# Designing a minibinder against ribonuclease T1

A protein surface made largely of polar and acidic loops is hard to grip. Water already satisfies its side chains and exposed backbone, so a binder must replace the hydrogen bonds it displaces while covering whatever nonpolar surface is available. This site on ribonuclease T1, from the leotiomyceta fungi, poses that problem for a helical minibinder of 64 residues.

Target sequence: MKFTLATASIFFLSLASALPADDFAGLQERGEPSNAPIDWDGPNASASIKCGKNTYDGHDIYLATQHAVNLGMLDPPETRGAKNYPHPFDNDNSKNVQLHFPAHCPEHDQNRKEYPLVKNGPYNGGKNNKKYGDERVVFYYDGKAQGVDGHPLVYYCGLMTHEGAVPGGFLQCPDGK

Starting binder: MEEVEKVFEKFGEDFKKDFEFFLEVNMLTPEQVFFNPTPKIARRFARFLEREMRRLERALEELQ

Predicted complex (target, then binder):
């Protein structure tokens, strides 16, 4: 037995007591993808970002991005909802005003994608697809890059909203970083 | 000076939450971060700290 047994037990018990039992049950195979962790540079949990009519924290943004990446990693890859999220996002200059993304989120790259950002998410589509709301997270994952412990290395590109934009367009939300 | 103290108290509470989240999403223990971290873990933690320090800096600037 290694010294890590006592340390791991304490850490595991703390995590288990902090997580609802349904979260652990939801990680089982129920026809939904099992969401593996991602290694990412998005906002911290305490960040508070007003985007459209809602305020999101780093946990909301992580869950949306984590789920989107995991859907793309399925064989075959899956999407959610009638709009087939996640899908590539490229600026449309006729509709999107001053959307600026970091250099690791290049324009015209199919690996830069959008996914709905919702409270109490992640968005998972469903029979009534109107739950995707106005907000999106934009992220970049090249399908193979790895971070700590071999998990997908994902870059946060930013948040955007349809709220207040021209029809079909987006406005950029605060970075939260 | 009570305003500065309140900023640091809030920062401490937020830092704990942020650090617990950092450990969770990176599948790490405190031991892995503070005792013999790999270069990748050290770089990730440094980025986390940089973001936390900028958040504190902005909070202190808002007092003036």

All structures and binding effects described here are computed, and none is measured. Each mutant is made from the current lead, the best design so far, and compared with it. Target residues are always labelled as such; the others belong to the binder.

## 1. R58M

R58, on helix 3, only grazes target K177. With methionine in its place, predicted affinity is lower, and the starting design remains the lead. The mutant cannot be placed reliably on the target. Removing a positive charge near a lysine might seem helpful, and the contacts do not explain the loss.

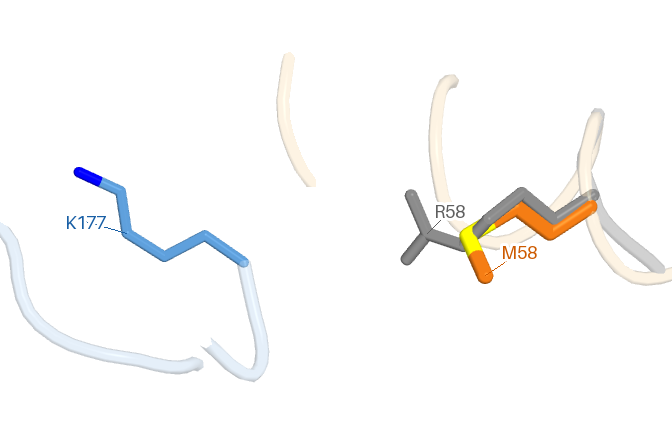
R58M overlaid on the lead's pose near target K177, with the old side chain gray, the new one orange and target residues blue. In every panel, a dashed line is a polar contact in that particular model; the discussion ignores those that don't recur across predictions.

## 2. D14E, L28A and E52K

D14 on helix 1 rests against target S46, loop residue L28 brushes target D149, and E52 on helix 3 hydrogen-bonds to target N44. Predicted affinity falls, so the mutations are dropped. No dependable pose emerges. Lysine cannot accept a hydrogen bond as glutamate can, which may matter at position 52, but the three effects cannot be separated.

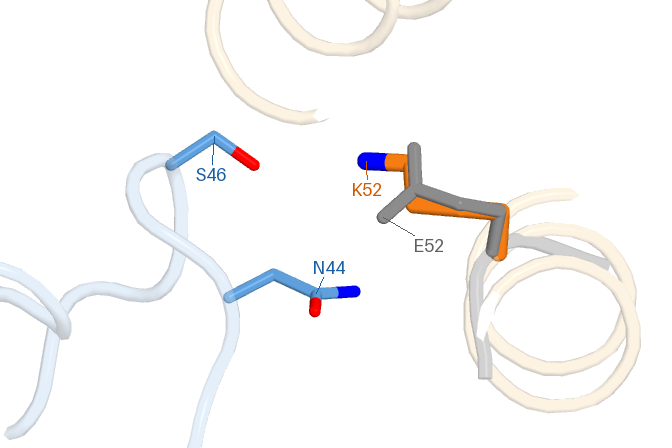
E52K overlaid on the lead's pose, beside target N44 and S46.

## 3. D18E and R51M

D18 on helix 1 nestles against target N44 and S46, hydrogen-bonding to the backbone of target A45 and S46 and to that serine's side chain. R51 on helix 3 contacts target K177. This mutant has much lower predicted affinity and is discarded. Its placement is uncertain. Glutamate's extra carbon may push the carboxylate out of register with the loop, although R51M could also contribute.

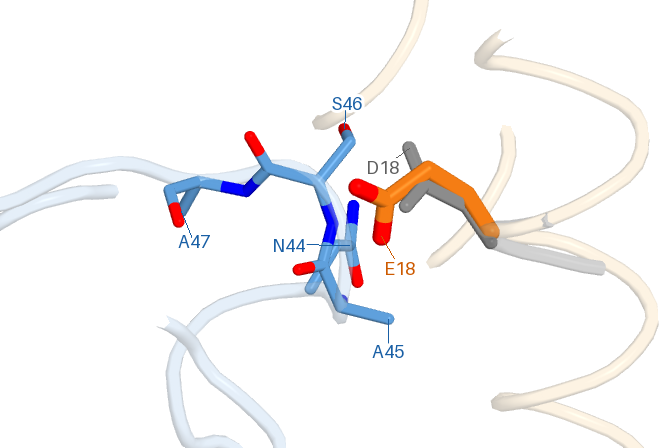
D18E overlaid on the lead's pose, with target N44, A45, S46 and A47.

## 4. F21E, R44Q and R47A

F21 on helix 1 lies against target A45, G58, H59 and Y62. On helix 3, R44 and R47 form salt bridges with target D39 and D41, respectively. Predicted affinity drops sharply, and the lead stands. There is no reliable pose to inspect, but putting a charge where a ring sat and removing the salt bridges are both plausible costs.

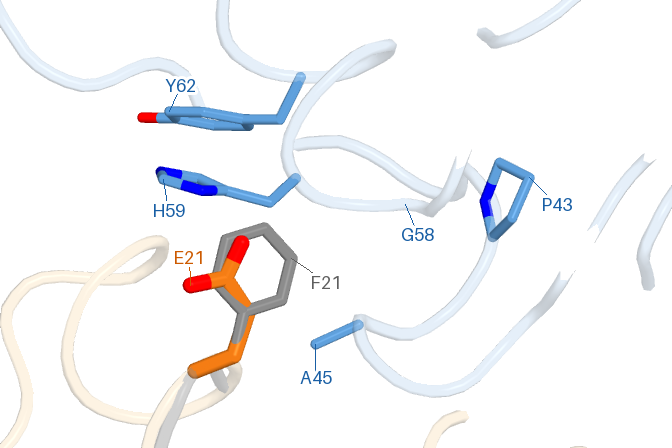
F21E overlaid on the lead's pose, among target A45, G58, H59 and Y62.

## 5. F21L and M27I

Leucine replaces the F21 ring beside target H59 and Y62, while isoleucine replaces the loop methionine touching target P37. The result is far lower predicted affinity, with no trustworthy pose, and neither mutation is kept. Both preserve hydrophobic character, which suggests that shape matters at one or both positions.

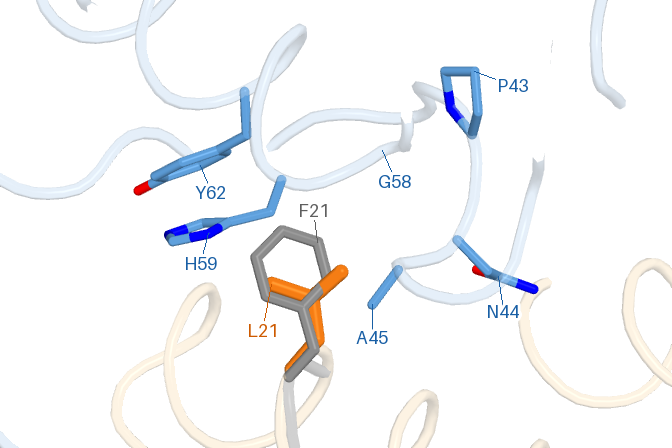
F21L overlaid on the lead's pose, near target A45, H59 and Y62.

## 6. N26E

N26, at the end of helix 1, makes only glancing contact with target D39 and D149. Glutamate here lowers predicted affinity and is not retained. The bound arrangement is unresolved, but repulsion is a reasonable inference, since the mutation brings a negative charge toward those aspartates.

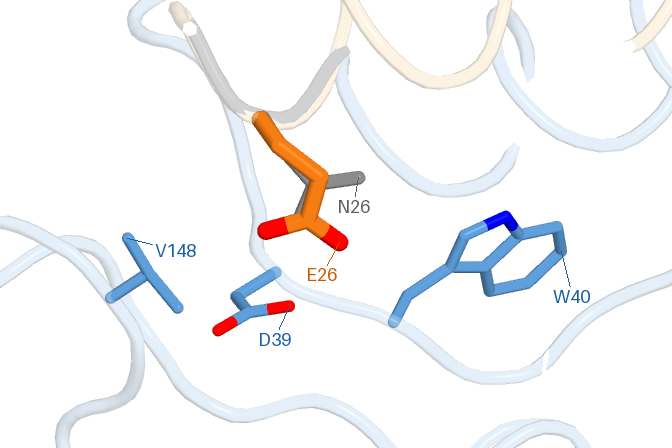
N26E overlaid on the lead's pose, with target D39, W40 and V148.

## 7. D18M, T29Y and E31A

D18 hydrogen-bonds to the target loop at A45 and S46, whereas T29 in a binder loop and E31 on helix 2 have no lasting partners on the target. Predicted affinity is much lower, leaving the lead unchanged. No convincing pose is found. Methionine's inability to reproduce the aspartate's hydrogen bonds is the likeliest cause, though this mutant does not isolate it.

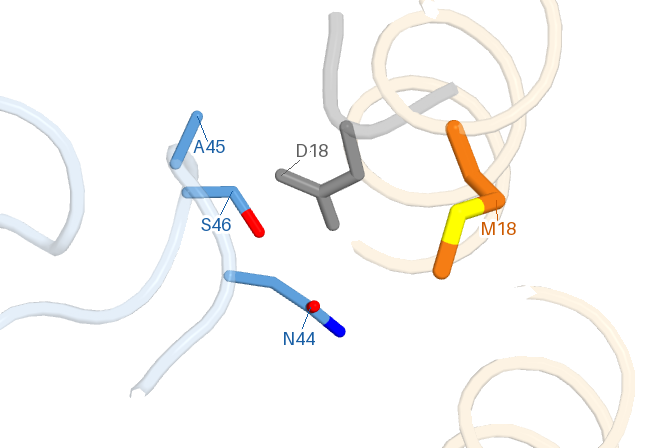
D18M overlaid on the lead's pose, beside target N44, A45 and S46.

## 8. D18F

Here D18 changes alone, exchanging the carboxylate that engages target A45 and S46 for an aromatic ring. A large fall in predicted affinity follows, and aspartate stays. The mutant has no reliable placement. Together with the glutamate and methionine mutants, it suggests that this loop favors a short hydrogen-bond acceptor.

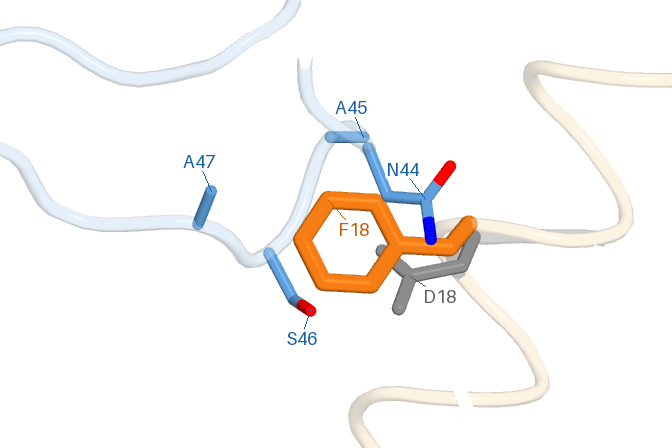
D18F overlaid on the lead's pose, with target N44, A45, S46 and A47.

## 9. N26Y and M27K

N26 skims target D39 and D149, and its neighbor M27 leans on target P37. Predicted affinity is higher, and this mutant becomes the current lead.

The binder shifts: Y26 and V25 now meet target P37, while K27 makes no steady contact. R43 gains a salt bridge to target D149, R47 reaches target V148, and R44 lets go of target D39. Aromatic rings often sit well against proline, which may explain the gain, but neither mutation can be credited alone.

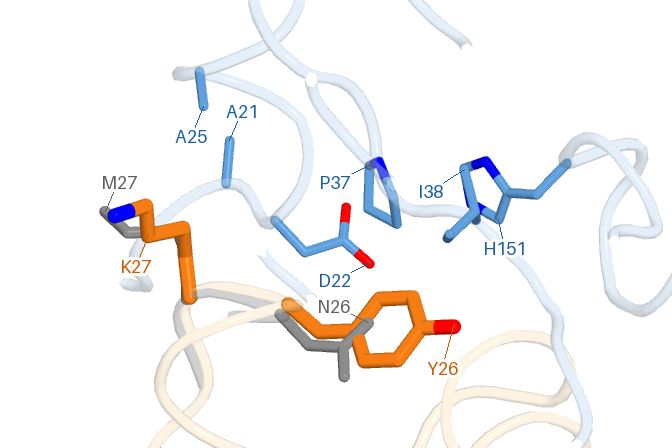
N26Y and M27K near target P37, I38 and H151, with the old binder overlaid on the new pose.

## 10. Y26F and R43V

In the new lead, Y26 lies against target P37, and R43 on helix 3 pairs with target D149. Changing both makes predicted affinity much lower, so neither change survives. In a shifted pose, F26 touches target P37 and H151, V43 meets target V148, and L49 meets target F12, while V25 leaves target P37. The added contacts apparently cannot offset losing the salt bridge, the tyrosine hydroxyl, or both.

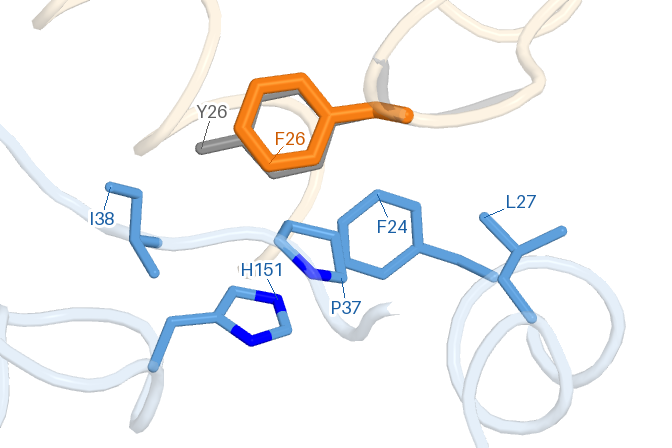
Y26F near target P37, I38 and H151, with the old binder overlaid on the new pose.

## 11. R47Y

R47 now forms a salt bridge with target D39 and rests on target V148. Tyrosine gives lower predicted affinity, and the lead holds. The ring only brushes target W40, the binder moves, and R43 loses its bridge to target D149. Bulk seems a poor substitute for arginine's charge and reach.

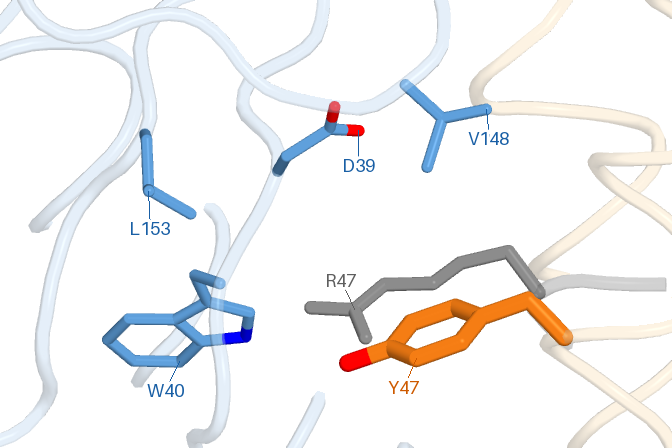
R47Y with target D39, W40, V148 and L153.

## 12. R47T

A small, polar threonine replaces the same arginine between target D39 and V148. Predicted affinity declines, and R47 is kept. T47 scarcely reaches target V148, and the altered pose loses both the R43 bridge to target D149 and an R51 hydrogen bond to target N44. R47 may therefore help position its neighbors along helix 3.

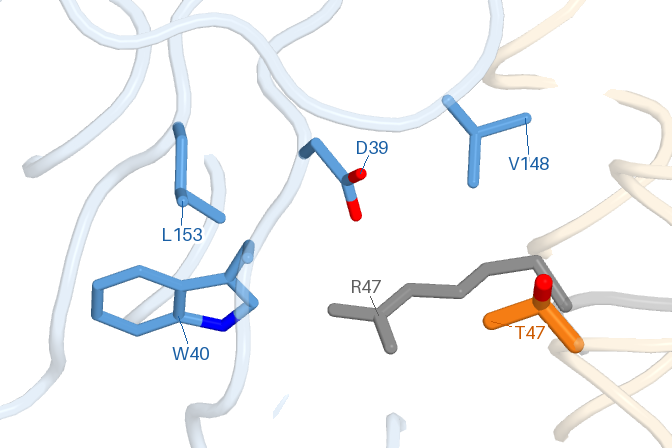
R47T with target D39, W40, V148 and L153.

## 13. Y26L

Leucine replaces the tyrosine that covers target P37. The mutant is lower in predicted affinity and is set aside. L26 sits against target D39 instead. As the binder resettles, K27 replaces V25 at target P37, K40 moves from target D149 to target V148, R44 bridges to target D39, and K17 leaves target S46. Tyrosine itself thus appears useful, perhaps because its flat face suits the proline.

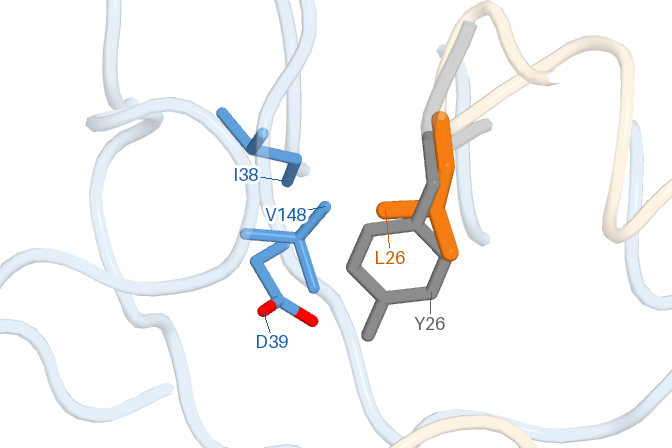
Y26L near target I38, D39 and V148, with the old binder overlaid on the new pose.

## 14. R47M

Methionine offers a long, flexible, uncharged chain where R47 contacts target D39 and V148. Predicted affinity is lower, so arginine remains. M47 only grazes target V148. R44 picks up target D39 in the shifted pose, but R43 loses target D149. All three single replacements of R47 break that bridge, suggesting that its charge helps hold the helix in place.

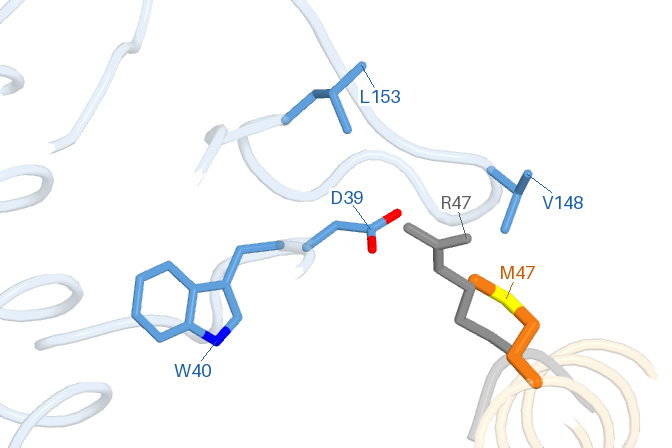
R47M with target D39, W40, V148 and L153.

## 15. R44L

In the current lead, R44 forms a salt bridge with target D149. Leucine raises predicted affinity, and the mutation is carried forward.

The pose adjusts, with L44 against target V148 and K40 now bridging to target D149. Y26 gains target H151 and E24 meets target F24, while R51 loses hydrogen bonds to target N44 and the backbone of target G42. This arginine is probably dispensable because lysine can take over its partner, while leucine gives the valine a nonpolar neighbor.

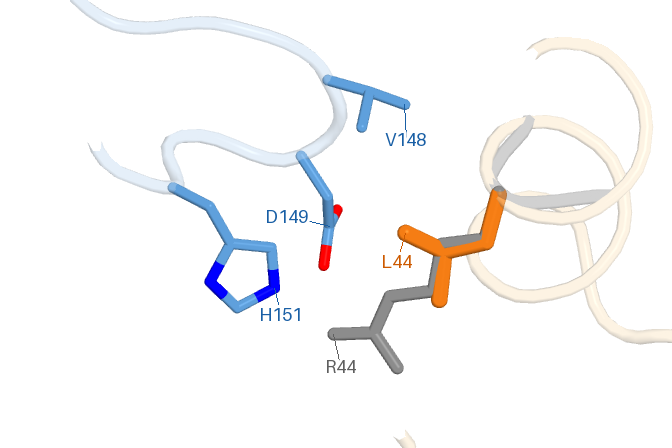
R44L near target V148, D149 and H151, with the old binder overlaid on the new pose.

## 16. F21Q and E52T

F21 sits against target A45, H59 and Y62, and E52 hydrogen-bonds to target N44. Predicted affinity is far lower, and the pair is rejected. Q21 keeps target A45 and H59, even hydrogen-bonding to the histidine, but loses target Y62. T52 has no steady partner, and the shift separates E24 from target F24. Lost aromatic contact would fit the other F21 mutants, although each includes additional mutations.

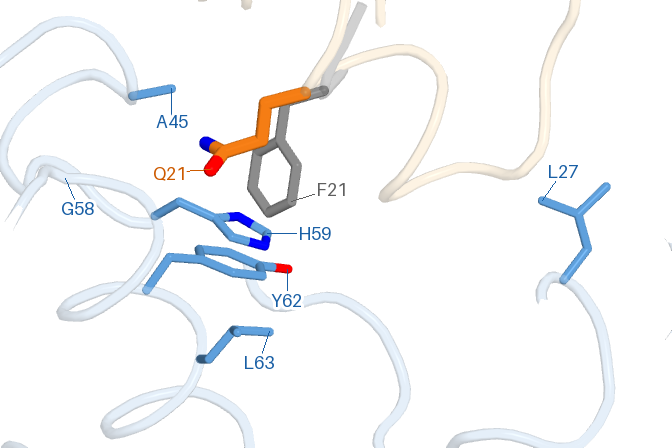
F21Q among target A45, H59, Y62 and L63.

## 17. V25I, R43Q and R47N

V25 on helix 1 touches target P37 and Y62. R43 bridges to target D149, and R47 engages target D39 and V148. Together the mutations lower predicted affinity steeply, and the lead is unchanged.

I25 keeps valine's partners, but Q43 disengages and N47 only skims target V148 and D149. L44 slides from that valine to that aspartate, while K40 and R51 lose bridges to target D149 and D39, respectively. New hydrogen bonds, from Y26 to target D149 and from R51 to the target G42 backbone, seem unable to replace the lost charge pairing.

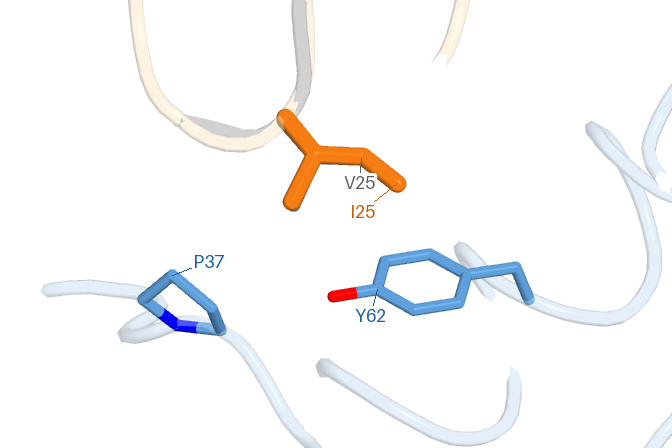
V25I near target P37 and Y62, with the old binder overlaid on the new pose.

## 18. G12A, R55S and E62K

G12 on helix 1 and E62 on helix 3 make no steady target contact, while R55, also on helix 3, lies against target N44. Predicted affinity rises, and all three mutations are kept.

In the shifted pose, S55 hydrogen-bonds to target N44, K62 grazes target K177, R58 settles against that lysine despite their like charges, and E24 leaves target F24. The new hydrogen bond may help, as may alanine's greater helix preference, but their shares are unknown.

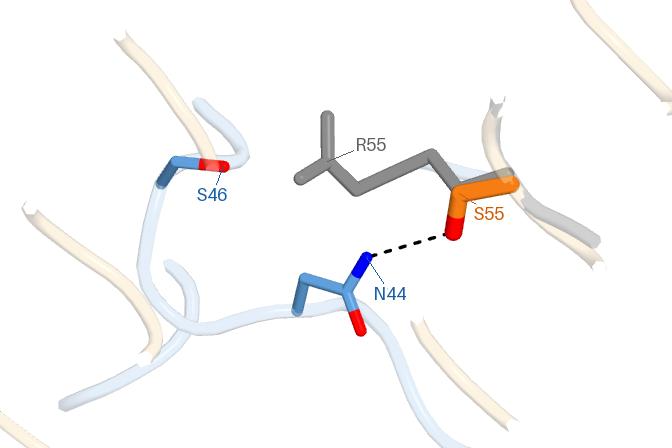
R55S beside target N44 and S46.

## What this target wants from a binder

Mutant 18 is the best design overall, with far higher predicted affinity than the start. It carries G12A, N26Y, M27K, R44L, R55S and E62K.

Final binder: MEEVEKVFEKFAEDFKKDFEFFLEVYKLTPEQVFFNPTPKIARLFARFLEREMRSLERALEKLQ

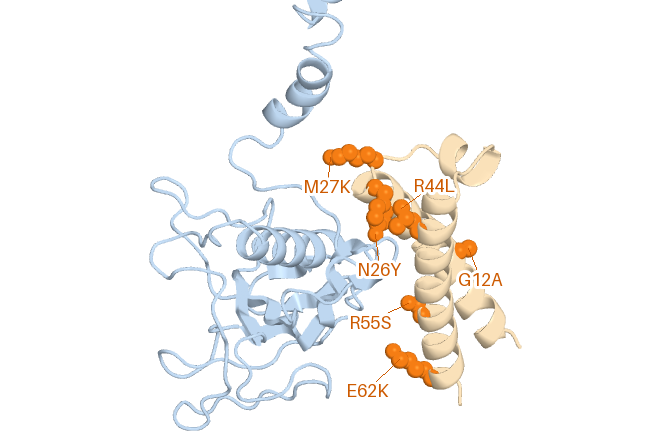
The final complex, with the target pale blue, the binder pale orange and side chains that differ from the start as orange spheres.

On helix 1, the predictions favor a short carboxylate at position 18 for the target loop at A45 and S46, and tyrosine at 26 against target P37 and H151. They also favor phenylalanine at 21 against target A45, H59, Y62 and L63, though that position is never varied alone. V25 lies between these rings, touching target P37 and Y62.

On helix 3, they favor positive charges around a nonpolar contact: arginine at 47 for target D39, K40 and R43 for target D149, and leucine at 44 for target V148. Of those charges, only R47 is tested alone. Farther along, the polar E52 and S55 hydrogen-bond to target N44.

The predictions argue against lengthening D18 or making it nonpolar, removing the ring at 21 or 26, placing an acid at 26, and neutralizing R47 or, less certainly, R43.